Scientist: The target is a DUF2188 domain-containing protein from Pseudomonadaceae.

Target sequence: MAELTVRVRCASGGLYVATIPGTKHRATSTQDSRAAARAVARKLYEGAESITATLFSHDGTDVELWHCQVEVE

Starting minibinder: SLSDAADAAEDSIELKLVSVADALDAGSESKAVLTAKVDGIRTELERAVATLPIDEDDIENSYENIEFLKNRVAAL

Backbone model:
């Protein structure tokens, strides 16, 4: 079980951009913030069996903080 | 390795998608320039898919992101 914090913002009115602080990893999705967060977590943990993303808080702006729990085989 | 190259290609595409989205929000580039950039991203993805082991879910996601931005640029 691995855990990480992911930052998500919405660009251009519908492109959700997820980043992992301290890394260069980035993912985009037109679905929603959760989808973007899950996608970027999978880039860090490429063997992931499951990824659970939970909205944790806001940093006082339009940027969301997501907590991701990653299960790897 | 091919896996590392696939990861790098996906990262390049993601960065370019974000750049187009940010330019749309800023109003900083013309419709013609942004159209060319979106077309270039699509071509880069097609080439990457043809030569690298990119996961099918990631391919589908990238095409959806490209189509979204293409429609935004077309509306300018």
């Amino acid at each position: 079980m691995a855990e990480l914090t992911v930052r998500v913002r919405c660009a251009s009115g519908g492109l959700y951009v997820a980043t992992i602080p301290g890394t260069k990893h980035r993912a985009t999705s037109t679905q929603d913030s959760r989808a973007a967060a899950r996608a970027v977590a999978r880039k860090l943990y490429e063997g992931a069996e499951s990824i659970t993303a939970t909205l944790f808080s806001h940093d006082g702006t339009d940027v969301e903080l997501w907590h991701c729990q990653v299960e790897v085989e | 390795s091919l896996s590392d190259a696939a990861d790098a290609a996906e990262d390049s595409i993601e960065l370019k998608l974000v750049s187009v989205a940010d330019a749309l929000d800023a109003g900083s580039e013309s419709k013609a320039v942004l159209t060319a950039k979106v077309d270039g991203i699509r071509t880069e993805l097609e080439r990457a898919v043809a030569t690298l082991p990119i996961d099918e879910d990631d391919i589908e996601n990238s095409y959806e992101n490209i189509e979204f931005l293409k429609n935004r640029v077309a509306a300018l």

Colleague: The structures are predicted, and every verdict on binding is computed from them rather than measured.

Scientist: The first round makes S3T and L15M in the binder. What happens?

Colleague: S3 has no lasting contact, while L15 rests against target R26. Predicted binding is essentially unchanged, so the starting design remains the current lead. T3 finds no partner either, and M15 only grazes R26, suggesting that close packing here matters little.

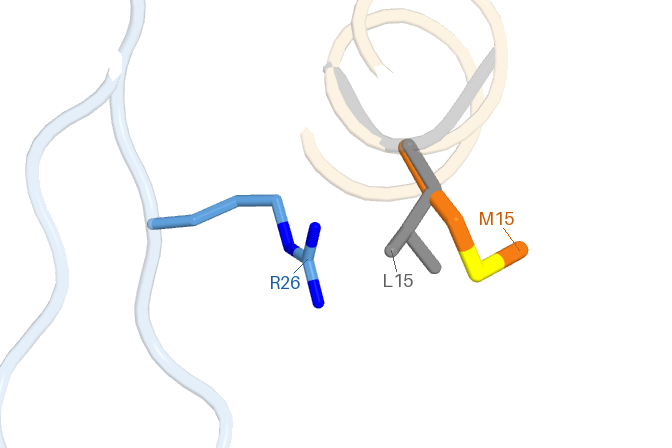
Binder L15M beside target R26, with the old side chain gray, the new one orange and target residues blue. The close-ups each come from a single predicted structure, whose polar contacts are dashed; some don't hold up in repeat predictions, and the text doesn't count them.

Scientist: What about E14D with D22Y?

Colleague: In the binder's first helix, E14 lies against target R26, A27 and T28, hydrogen-bonds to T28's backbone and side chain, and forms a salt bridge with K43. Binder D22 pairs with target R9. The variant is a poorer predicted binder. D14 keeps only the K43 bridge and the T28 side-chain bond, probably because it is shorter. Y22 trades its salt bridge for contact with target A11. Either loss could be responsible.

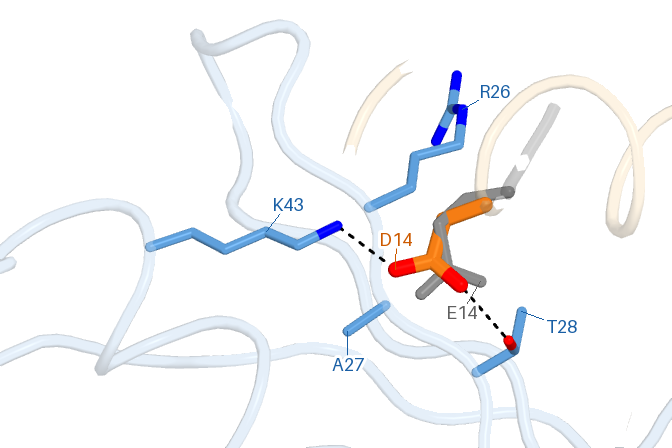
Binder E14D with target R26, A27, T28 and K43.

Scientist: And V18I together with A21F?

Colleague: V18 sits against target V17, and A21 brushes target A11, S12 and L15. These substitutions are predicted to diminish binding sharply. No reliable arrangement of the complex emerges. Both side chains grow, so crowding is plausible.

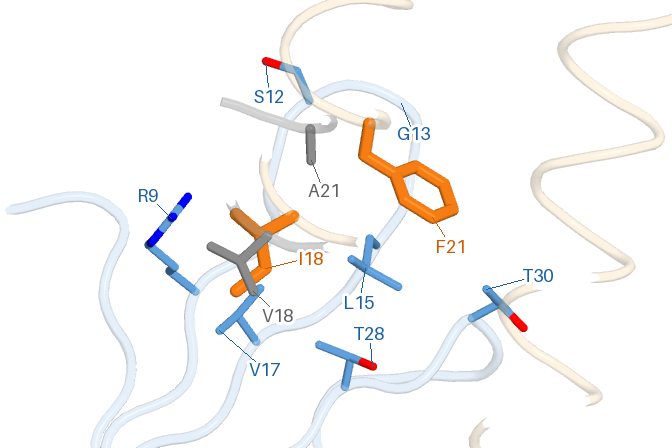
Binder V18I and A21F near target S12, L15 and V17.

Scientist: How do L17Q and E64R fare?

Colleague: Both positions are peripheral: L17 skims target L15 and T28, while E64, in the third helix, skims target T30 and Q31. The pair is predicted to boost binding and becomes part of the current lead. Q17 keeps the same faint contacts, and R64 just reaches T30. Elsewhere, binder A21 settles against target A11, and binder D11 loses a salt bridge to target K43. These contacts don't clearly explain the gain.

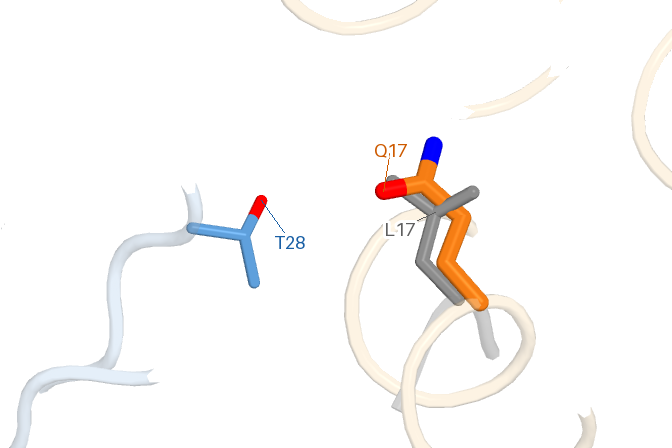
Binder L17Q beside target T28.

Scientist: What do D25S and N65F do to that design?

Colleague: D25 touches target S12 and hydrogen-bonds to its backbone. N65 leans on target L15 and hydrogen-bonds to T28. The result is a far poorer predicted binder, with no dependable placement. Phenylalanine cannot supply asparagine's hydrogen bond, and serine may fall short of S12, but their effects can't be separated.

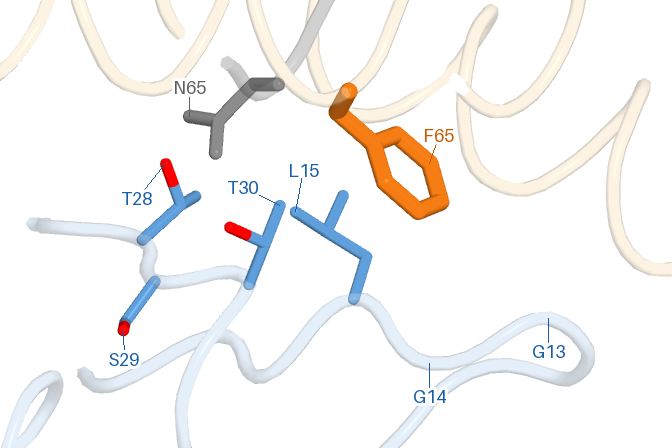
Binder N65F near target L15, T28 and T30.

Scientist: Suppose the substitutions are D22N and F68Y?

Colleague: D22 bridges to target R9, and F68, in the third helix, lies across target S12, G14 and T30. Binding is predicted to diminish greatly, and the binder's position becomes uncertain. Asparagine removes the charge facing R9, while tyrosine adds a hydroxyl that may not fit. Either could matter.

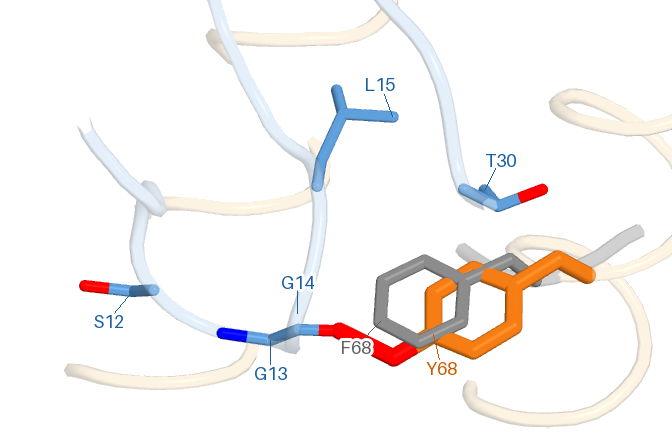
Binder F68Y near target S12, G14, L15 and T30.

Scientist: What does F68T do alone?

Colleague: It replaces that ring over target S12, G14 and T30, giving a much poorer predicted binder. T68 touches and hydrogen-bonds to T30 only. New contacts appear, including a salt bridge from binder D58 to target R42, but binder D25 and R72 both lose their bonds to the target's S12 backbone. The ring may help hold the binder against that loop.

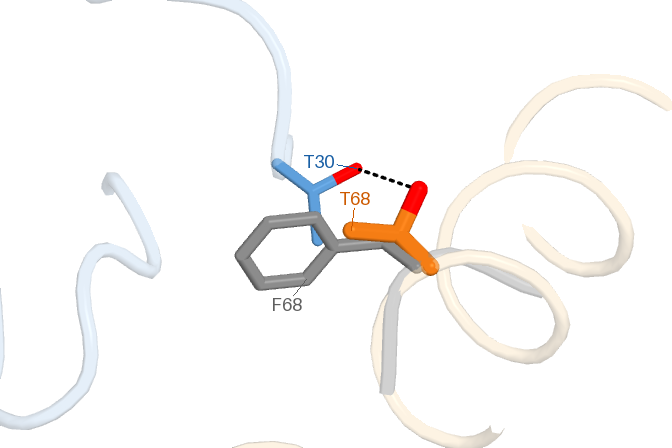
Binder F68T beside target T30, with the old binder laid onto the new pose.

Scientist: And F68I, which stays hydrophobic?

Colleague: Again the starting point is phenylalanine spanning target S12, G14 and T30. Isoleucine is predicted to diminish binding severely, leaving no trustworthy model of the contacts. Hydrophobicity alone seems insufficient: a branched side chain probably can't match a flat ring against the backbone exposed at glycine.

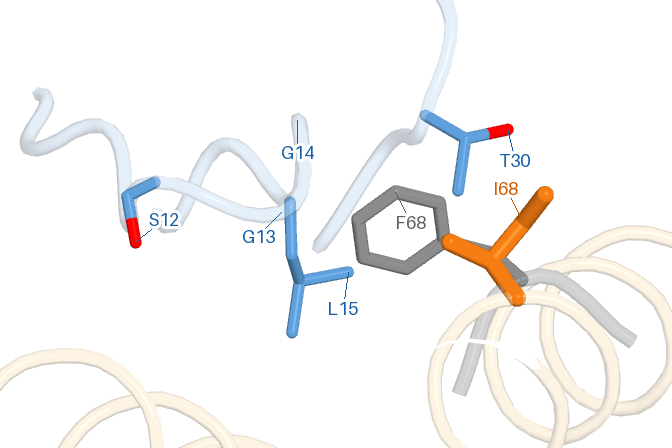
Binder F68I near target S12, G14, L15 and T30.

Scientist: How about E14D with L24V?

Colleague: In the current lead, E14 bonds to target T28 and K43, and L24 touches target S12. This is a far poorer predicted binder, and it cannot be placed reliably. Both side chains shorten and may lose their reach. E14D has now appeared in two setbacks, though never alone.

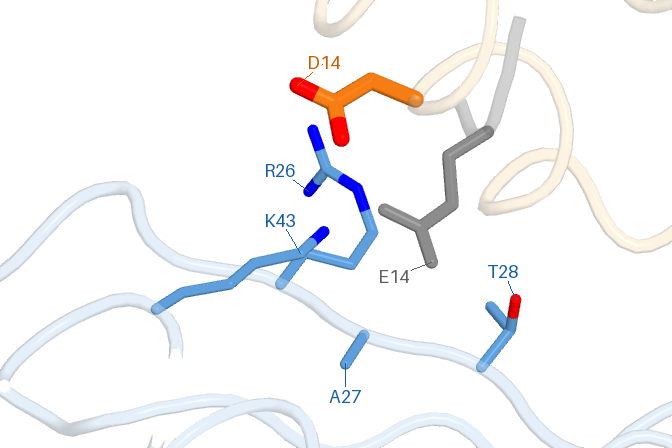
Binder E14D near target R26, A27, T28 and K43, with the variant laid onto the earlier design's pose.

Scientist: What happens with D7K?

Colleague: D7, early in the first helix, puts a negative charge near the target's negative E46. Lysine is predicted to boost binding and is carried forward. K7 forms a salt bridge with E46, so the likely reason is that repulsion becomes attraction.

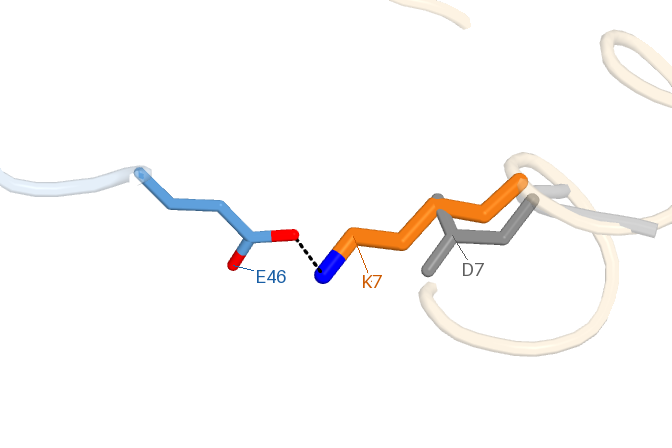
Binder D7K beside target E46.

Scientist: And F68S on that background?

Colleague: Here F68 covers target S12, G14, L15 and T30. Serine makes a much poorer predicted binder, without a credible docked position. As with threonine and isoleucine, losing the broad aromatic surface is the likely cause.

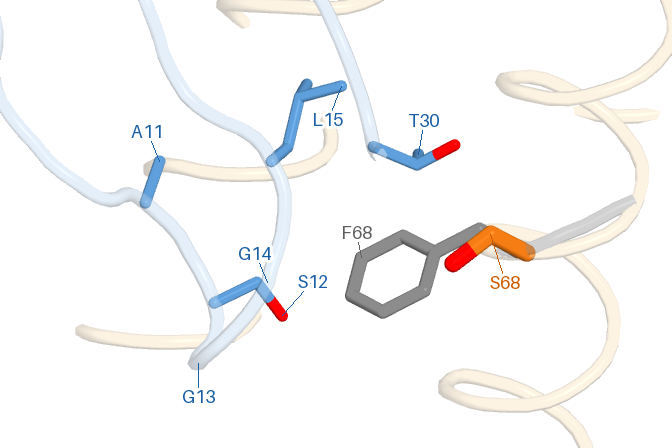
Binder F68S near target S12, G14, L15 and T30, with the variant laid onto the earlier design's pose.

Scientist: What does K7Y do?

Colleague: It replaces the lysine paired with target E46, and binding is predicted to diminish steeply. Y7 merely grazes target H25. Binder Q17 gains a hydrogen bond to target T28, but binder E14 loses both of its own there, and F68 slips off target S12. Given how aspartate also trails lysine, a positive charge here may steady the wider interface.

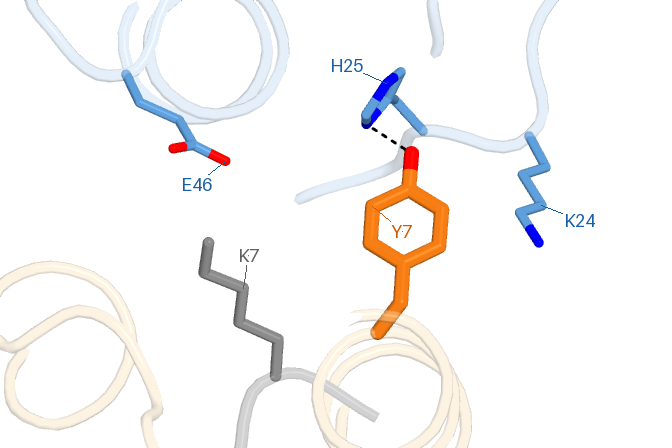
Binder K7Y with target K24, H25 and E46.

Scientist: How does a round with E14N and R72Y turn out?

Colleague: E14 contacts target A27, hydrogen-bonds to T28 and bridges to K43. R72, in the third helix, lies against target S12, bonding to its backbone and side chain. The variant is a far poorer predicted binder whose placement is unresolved. Asparagine lacks glutamate's charge and reach, and tyrosine may suit the loop badly, but neither can be singled out.

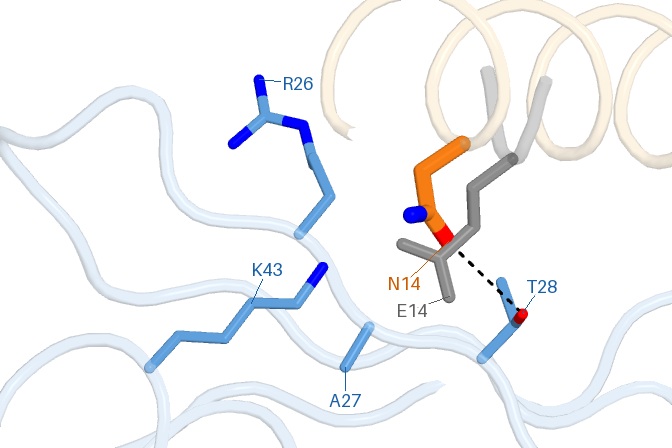
Binder E14N with target R26, A27, T28 and K43.

Scientist: And S62A with R72K?

Colleague: S62 has no consistent target contact, while R72 holds target S12 as before. Together they are predicted to boost binding, and both join the current lead. A62 remains without a partner, and K72 keeps just the S12 backbone bond. Target R26 gains a backbone hydrogen bond with binder D11 and a salt bridge with E14. Binder A21 exchanges its contact with target A11 for a backbone hydrogen bond to S12, while binder D25 loses its packing there. A subtle reseating may explain the gain, though neither substitution is tested alone.

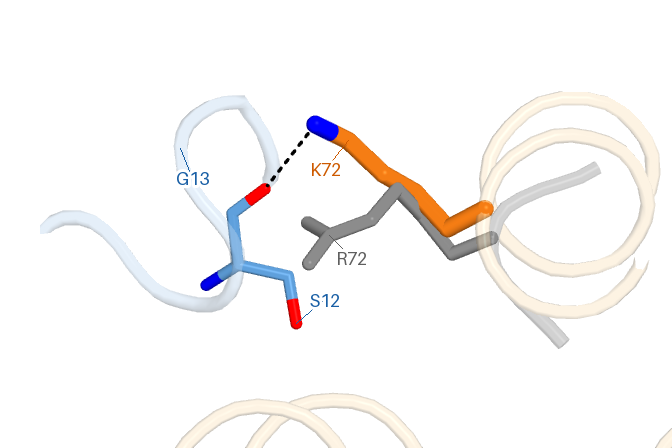
Binder R72K beside target S12 and G13.

Scientist: What about V18M?

Colleague: V18 still nestles against target V17. Methionine is predicted to diminish binding drastically, and no convincing complex results. Like the earlier round containing V18I, this suggests there is little room beyond valine.

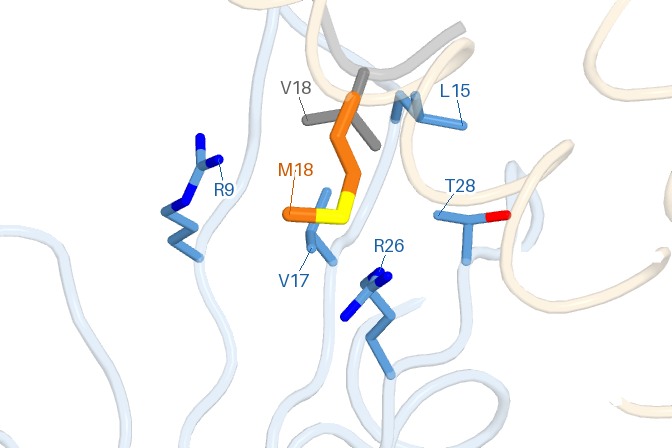
Binder V18M near target R9, L15, V17, R26 and T28.

Scientist: And L15I with N65R?

Colleague: Binder L15 rests on target R26, while N65 touches the target's own L15 and hydrogen-bonds to T28. This is a poorer predicted binder, so neither is kept. R65 retains those contacts and adds target T30, but I15 hardly reaches R26. Binder D11 and E14 lose their salt bridges to R26, and D11 also loses its backbone bond, turning to target K43. The loosening around R26 may be the cost, whichever substitution causes it.

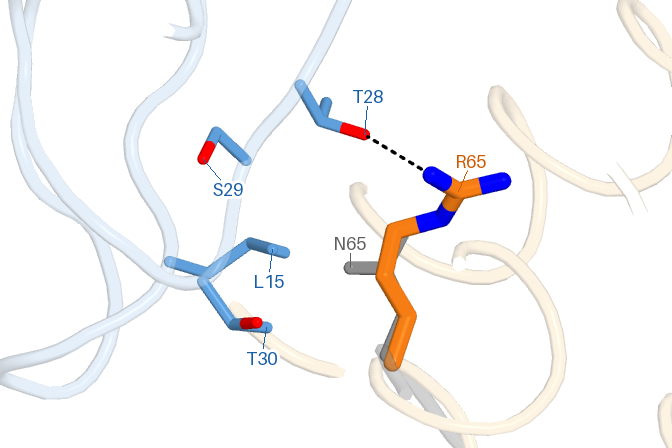
Binder N65R with target L15, T28, S29 and T30.

Scientist: Which design comes out best overall?

Colleague: The one carrying D7K, L17Q, S62A, E64R and R72K. It is a far better predicted binder than the start, with a confidently modelled interface.

Final sequence: SLSDAAKAAEDSIELKQVSVADALDAGSESKAVLTAKVDGIRTELERAVATLPIDEDDIENAYRNIEFLKNKVAAL

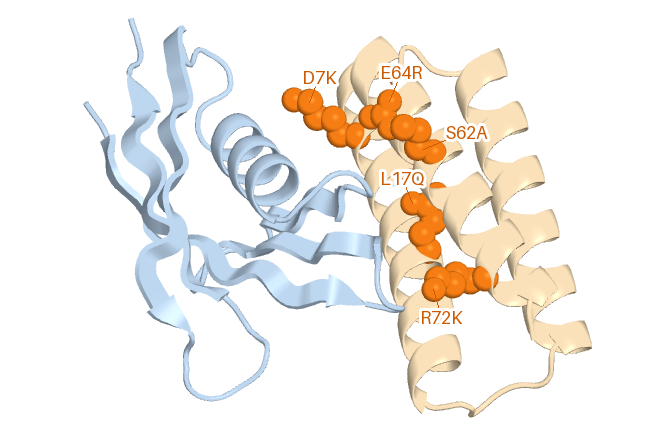
The whole final complex, with the target pale blue, the binder pale orange and side chains that differ from the start as orange spheres.

Scientist: So what does this target want from a binder?

Colleague: Single substitutions give the clearest evidence. The predictions favor a positive lysine at binder position 7 facing target E46, a compact valine at 18 against target V17, and phenylalanine at 68 across target S12, G14, L15 and T30.

They also favor a polar network, though that evidence comes from paired changes. Glutamate at 14 has the length and charge to reach target R26, T28 and K43. Aspartate at 22 pairs with target R9, asparagine at 65 bonds to target T28, and binder D25 and K72 hold the target's S12 backbone. Binder D11 and N61 add bonds to target R26 and T28 respectively, but are never varied.

The predictions argue against an acid or tyrosine at 7, extra bulk at 18 and possibly 21, and small or branched side chains at 68. More tentatively, they discourage shortening or neutralizing E14, removing the charge at 22, and placing aromatic rings at 65 or 72.